Point mutations in a minibinder against a DUF4262 domain-containing protein

The target was a DUF4262 domain-containing protein from Erythrobacteraceae.

Target sequence: MARQAHAGVGMLQRFRDWIDDARLQAHDSSLLKKIKKFGWTATYVYGDGDEDHQDFAYTLGFSDFAAPELIVFNFDPQLVNGLFWQYFEYQKSGRGLVDGLVFRIPEMDGFECTLRKAVKPQTWERHVFDTIRYSRMQGRGNRPEVMQIVWPSAATGQYPWSPGCPETVITSQPALFEGNPPAGAPMVDLPL

Starting binder sequence: MIDKNDLVVYSDLDDPLTVFVFDREDPDGEGKYYEFEKDENGNPKKSKKEIFKEAVEKYLEYKK

Here is the predicted structure of the unmutated complex.
């Protein structure tokens, strides 16, 4: 009977052993230090511009606050850090990061973006590799909740779900979400 | 033989020009850092596509 109880603990211990695997240790431990210091961190992934290899950035550590992790495609890495901070501070104020939430950033010439819940399997199979490893380390499984930050055409204001959205805006942002955003989602003006 | 499609090329957001290359199919292998230059205005000298291509090429040469 004690070995059966330890077998249940052994399942948790196997997750810990896997997380401590050489791949995590070969990453420089700076990600974990930043999560400890700031509550979160982020990784920027370079691509070659093909539909399957777009640039993107994503967060680790939002899930420690019961918030979804964030991903954004083809966004300037110097700007994306500030954008992630805005979402982080927003969720810390007790306001939820929800599907359809619109942030407007007046200091970026009226820049706007919309959060969309990621539902497609490639989210976890192809993109948020470090987030999954962190989720396992925290005992939260292989499918941490993720939301995609989606930006519209600067020229037309159209999002990928709008008819007539320019093809380059669509293909630069592989959709991890489905359908249109829910009606009535909040819209918030934020500073940089 | 290393399949370049298995290479992950990434950086911390705070230091985007210090780039790490990791082979997801070699979990016991160590990744490699490569540093890319800024111009006089602090902007990257190379495009994001060039950074990706060069980081992959440097890693493949390192692994020969």
């Amino acid at each position: 009977m004690a070995r059966q109880a330890h077998a249940g603990v052994g399942m948790l211990q196997r997750f810990r052993d896997w997380i401590d695997d050489a791949r995590l240790q070969a990453h420089d431990s700076s990600l974990l230090k930043k999560i400890k210091k700031f509550g979160w961190t982020a990784t920027y992934v370079y691509g070659d511009g093909d539909e399957d290899h777009q640039d993107f950035a994503y967060t680790l550590g939002f899930s420690d606050f019961a918030a979804p992790e964030l991903i954004v495609f083809n966004f300037d890495p110097q700007l994306v850090n500030g954008l992630f901070w805005q979402y982080f501070e927003y969720q810390k104020s007790g306001r939820g990061l929800v599907d359809g939430l619109v942030f407007r950033i007046p200091e970026m010439d009226g820049f706007e973006c919309t959060l969309r819940k990621a539902v497609k399997p490639q989210t976890w199979e192809r993109h948020v590799f470090d987030t999954i490893r962190y989720s396992r380390m925290q005992g939260r499984g292989n499918r941490p909740e993720v939301m995609q930050i989606v930006w519209p055409s600067a020229a037309t204001g159209q999002y990928p779900w709008s008819p007539g959205c320019p093809e380059t805006v669509i293909t630069s942002q592989p959709a991890l979400f489905e359908g249109n955003p829910p009606a009535g989602a909040p819209m918030v003006d934020l500073p940089l | 033989m290393i399949d370049k499609n298995d290479l992950v090329v990434y950086s911390d957001l705070d230091d985007p020009l210090t780039v790490f290359v990791f082979d997801r199919e070699d979990p016991d292998g160590e990744g490699k850092y490569y540093e890319f230059e800024k111009d006089e205005n602090g902007n990257p000298k190379k495009s994001k596509k060039e950074i990706f291509k060069e980081a992959v090429e440097k890693y493949l040469e390192y692994k020969k």

All structures and binding outcomes described here were predicted by computer, and none was measured.

The first candidate carried F52V, in the binder's helix, and was predicted to bind less well than the starting design, which remained the reference. Neither could be placed reliably on the target, so contacts could not explain the difference.

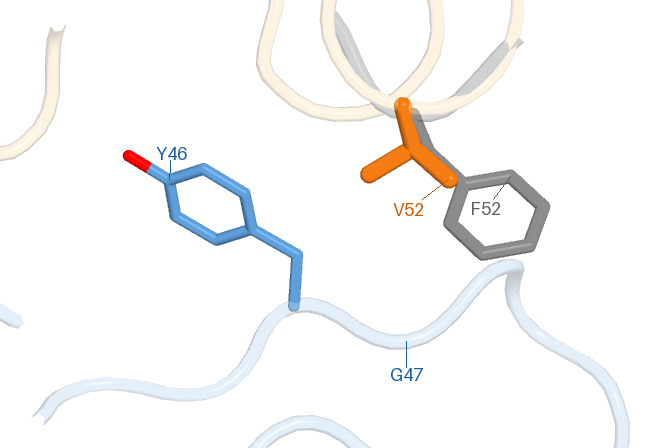
F52V near target Y46 and G47, with the old binder laid onto the new pose (old side chain gray, new orange, target residues blue). These views use one predicted model apiece and draw its polar contacts as dashes; the text counts only contacts that most of the models share.

For K48R, in the same helix, the predicted effect was favorable, and this candidate became the reference. The binder now adopted a defined pose, with R48 hydrogen bonding to target Y44, lying against Y44 and Y46, and forming a salt bridge with D55. Arginine's flat guanidinium group probably combined aromatic packing and polar bonding better than lysine's amine could.

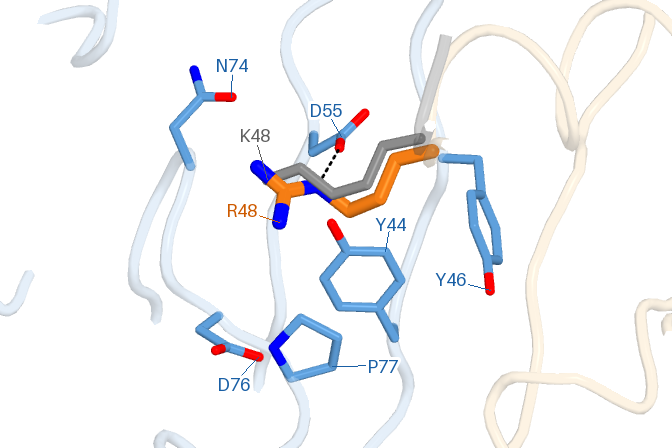
K48R with target Y44, Y46 and D55.

With the loop mutation L13M, the target was expected to be held more weakly. L13 had made a backbone hydrogen bond with target A42 and nestled among A42, Y44, P77, V80, N81 and F84. Methionine reached target T43 and A57 but lost that bond along with P77, N81 and F84, suggesting that its longer, unbranched chain shifted the loop.

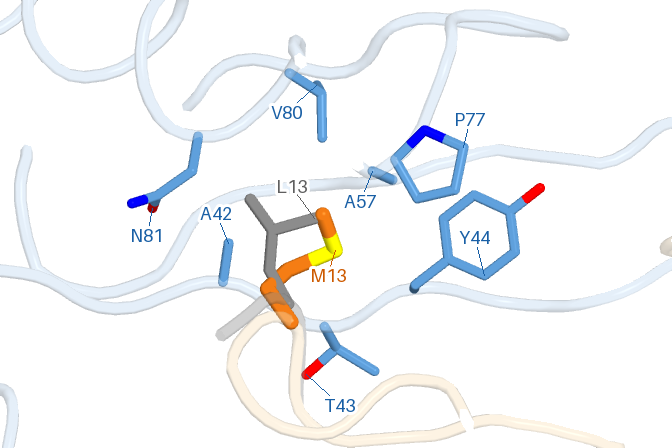
L13M with target A42, T43, Y44, A57 and V80.

The loop mutation N5D made little difference to predicted binding and was not kept. N5 had no persistent partner, and aspartate only grazed target H53. Binder R48 also gained contact with target P77, without evident benefit.

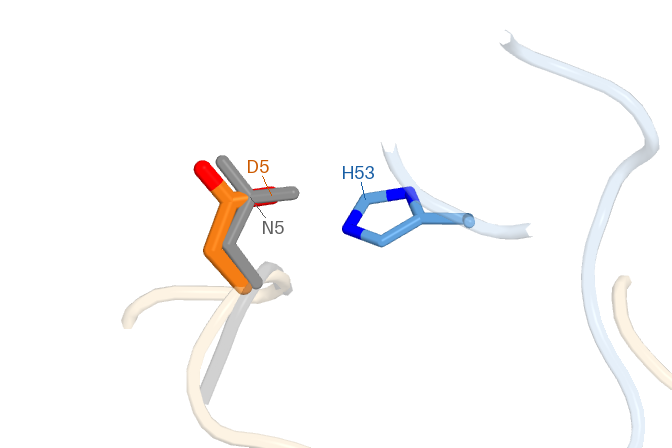
N5D near target H53, with the old binder laid onto the new pose.

The computed effect of L13F was strongly unfavorable. Leucine's packing and backbone bond to target A42 gave way to an uncertain pose, perhaps because a rigid aromatic ring did not fit the space that leucine had filled.

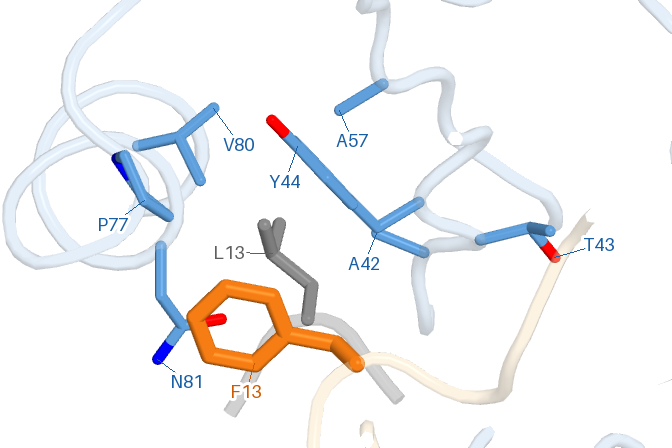
L13F with target A42, Y44, P77, V80 and N81.

Had D26E been adopted, the modelled hold on the target would have been about equally tight. This loop position lost a hydrogen bond from its backbone to target R23 and found no lasting replacement, which suggested that the bond contributed little.

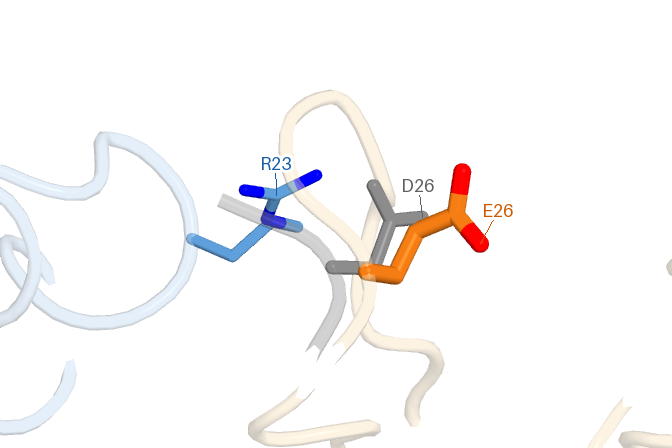
D26E with target R23.

In the same loop, G29S left predicted binding essentially unchanged and was set aside. Glycine had made only fleeting contact with target R23, and serine's hydroxyl found no stable partner on the target.

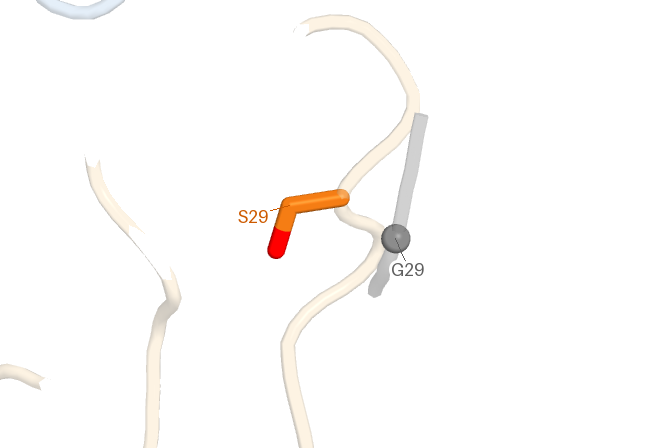
G29S, with no target residue near enough to be drawn.

For R24H, the prediction was no appreciable effect. Arginine in this loop had brushed target R126, a like charge, whereas histidine rested on target F129. Binder F22 also met target W18, and binder E25 formed a salt bridge with target R14, but these contacts brought no net gain and the reference stood.

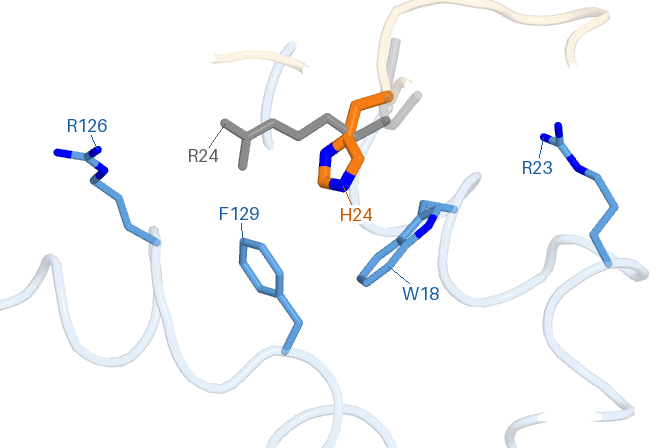
R24H with target W18, R126 and F129.

With N43Y in place, the target was expected to be held about as tightly as before, and the mutation was not retained. Both side chains merely skimmed target Q78 from a binder loop, so the ring apparently had little surface to bury.

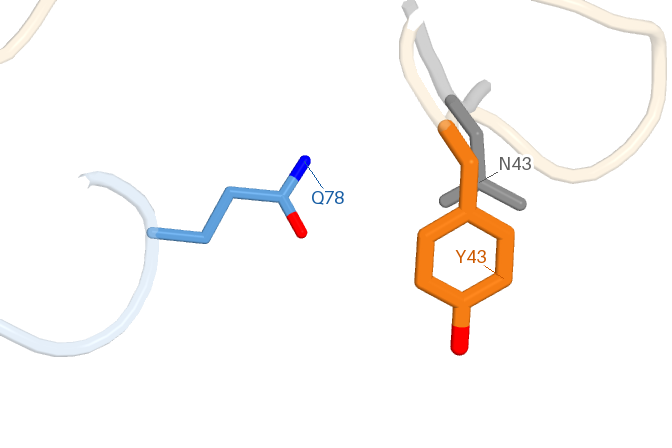
N43Y with target Q78.

Back in the helix, F52T was predicted to hurt binding severely. In the reference, F52 lay across target Y46, G47 and D48, whereas the threonine candidate had no dependable pose. A small, polar, β-branched residue probably could not cover this patch, and it is also a poor helix former.

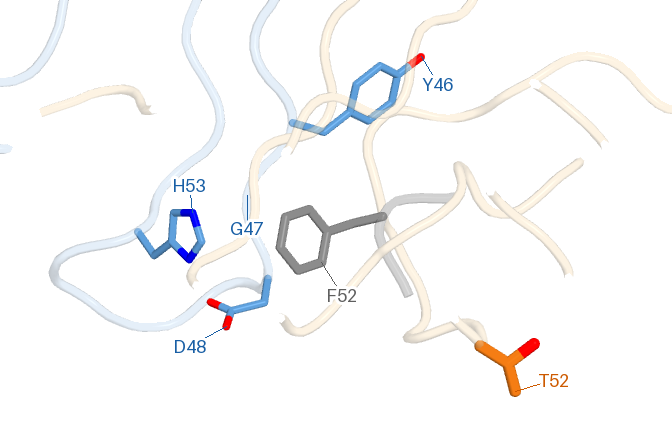
F52T laid onto the earlier design's pose, with target Y46, G47, D48 and H53.

The modelled effect of F52L was strongly unfavorable. Although leucine is hydrophobic and suits helices, replacing the ring that covered target Y46, G47 and D48 again left the pose unresolved. This pointed to a need for a flat aromatic face beyond hydrophobicity alone.

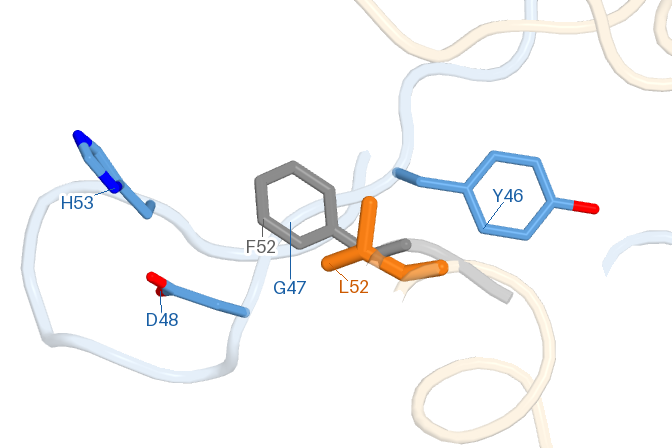
L52 from the F52L mutation, with target Y46, G47, D48 and H53.

Had R24Q been adopted, predicted affinity would have stayed about the same. Glutamine gave up the marginal contact with target R126 and made no consistent new one. As with histidine, removing the positive charge here seemed to matter little.

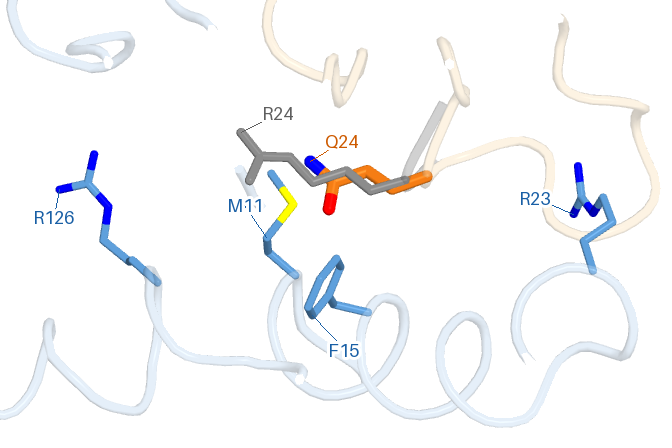
R24Q with target M11, F15, R23 and R126.

The next candidate, F52A, was predicted to impair binding. Alanine still touched target Y46 but no longer G47 or D48, and binder K49 also lost its contact with target D48, consistent with the ring being needed to span this loop. The contacts did not explain why alanine preserved a pose and cost less than leucine or threonine.

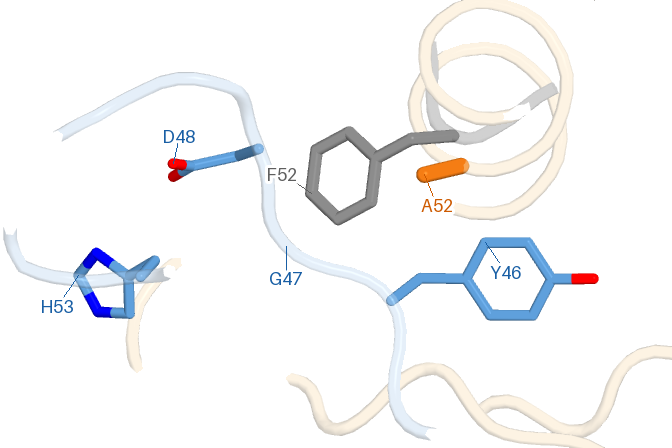
F52A with target Y46, G47, D48 and H53.

For L13Q, the prediction was highly unfavorable, and the binder could no longer be positioned with confidence. Leucine had occupied a largely nonpolar site including target A42, V80 and F84, where burying a polar amide was probably costly.

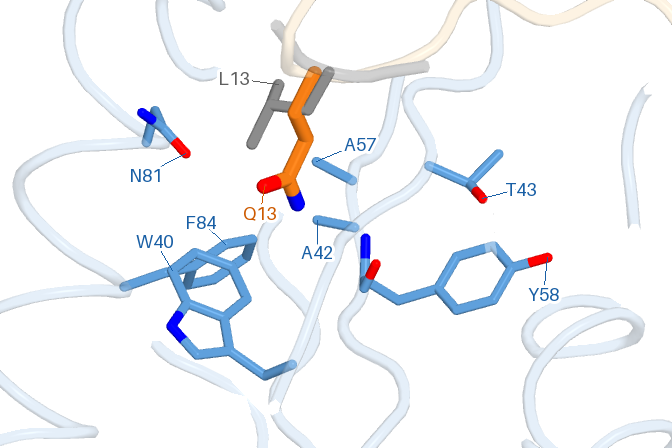
L13Q laid onto the earlier design's pose, with target W40, A42, N81 and F84.

With F20Y, in the second strand, the target was expected to be held more tightly, and the mutation joined K48R in the reference. Phenylalanine had scarcely reached target R23 and L24, whereas tyrosine settled against H27, a polar neighbor that may have suited its hydroxylated ring. Binder D12 also gained a hydrogen bond to target H27, and binder R48 touched target P77. Both of those contacts had appeared with F52A too, so they did not guarantee a gain.

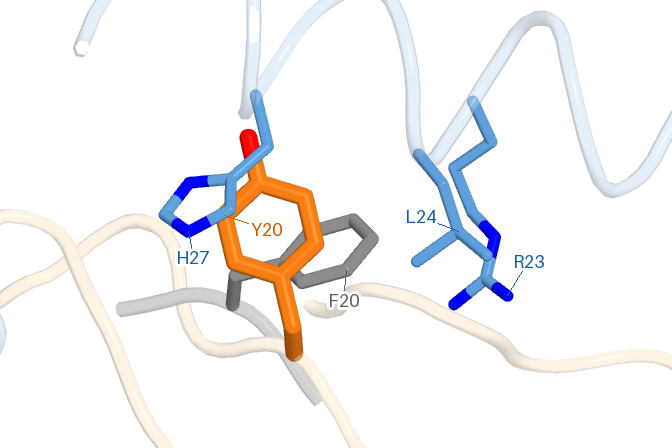
F20Y with target R23, L24 and H27.

Tried again on this new reference, L13M was predicted to weaken binding greatly. Methionine once more added target T43 and A57 while losing N81 and the backbone bond to A42. The repeated pattern supported the inference that leucine's shape kept the loop aligned for that bond.

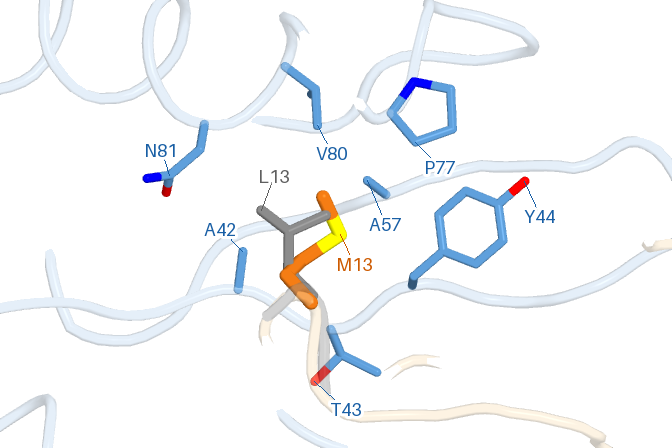
L13M with target A42, T43, A57 and N81.

The computed effect of S11V, in the first strand, was strongly unfavorable. S11 had paired backbone to backbone with target Y44, but the valine candidate had no reliable pose. Valine normally suits strands, so crowding or loss of the hydroxyl may have been responsible, although the contacts did not settle this.

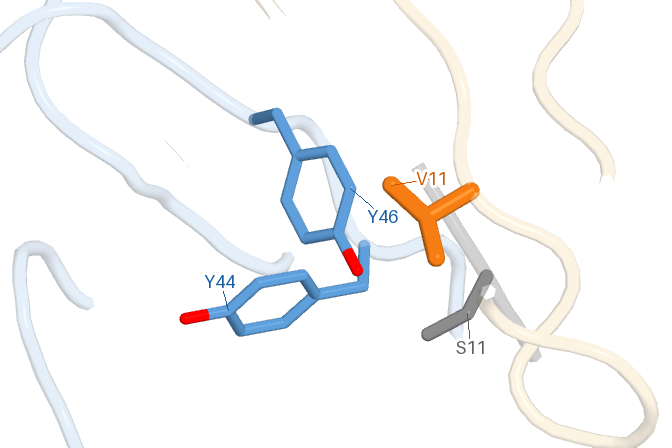
S11V with target Y44 and Y46.

With Y10Q, in the same strand, the modelled hold on the target was tighter, and this candidate became the reference. Glutamine kept tyrosine's packing against target T43 and V45, gave up H27, and added a hydrogen bond to D130. Elsewhere, binder N5 gained a backbone hydrogen bond to target H53, binder P27 met target F129, and binder D28 formed a salt bridge with target R133. The new interactions apparently outweighed the losses at target H27, which included its contacts with binder D12 and Y20.

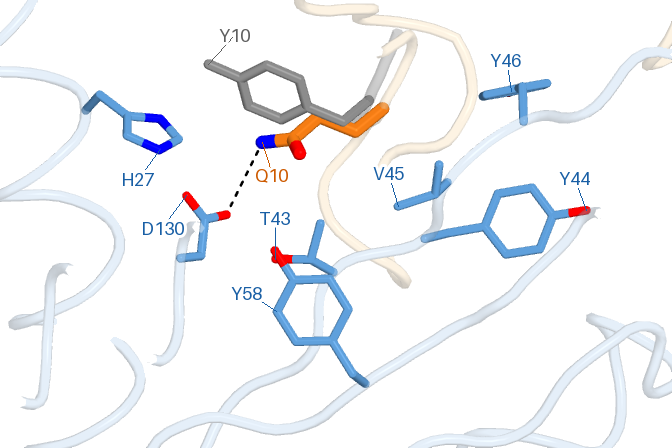
Y10Q with target H27, T43, V45 and D130.

The best design combined K48R, F20Y and Y10Q. It had a confidently modelled interface and was predicted to bind far better than the starting design.

Final binder sequence: MIDKNDLVVQSDLDDPLTVYVFDREDPDGEGKYYEFEKDENGNPKKSRKEIFKEAVEKYLEYKK

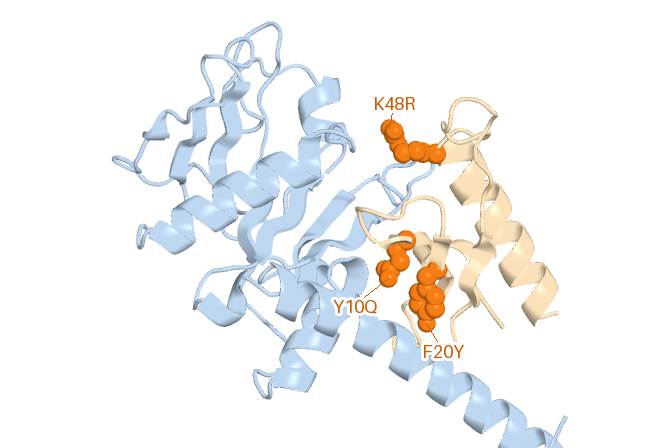
The final complex, with the target pale blue, the binder pale orange and the side chains that differ from the start as orange spheres.

Overall, the predictions favored a binder that paired its backbone at V9, S11 and L13 with target Y46, Y44 and A42, respectively. Around that pairing, they favored leucine at binder position 13 for the nonpolar site near target V80, serine over valine at 11, arginine at 48 to engage target Y44, Y46 and D55, and phenylalanine at 52 to cover target Y46 through D48. Glutamine was preferred at 10, where it reached target D130, and tyrosine at 20, although its contact with target H27 did not persist in the final design. Binder D12 and D14 formed salt bridges with target K34, as did binder D28 with target R133 and R136, but no mutation tested them.

The predictions argued against methionine, phenylalanine or glutamine at binder position 13, valine at 11, and smaller, nonaromatic residues at 52. They were largely indifferent to the mutations tried at loop positions 5, 24, 26, 29 and 43.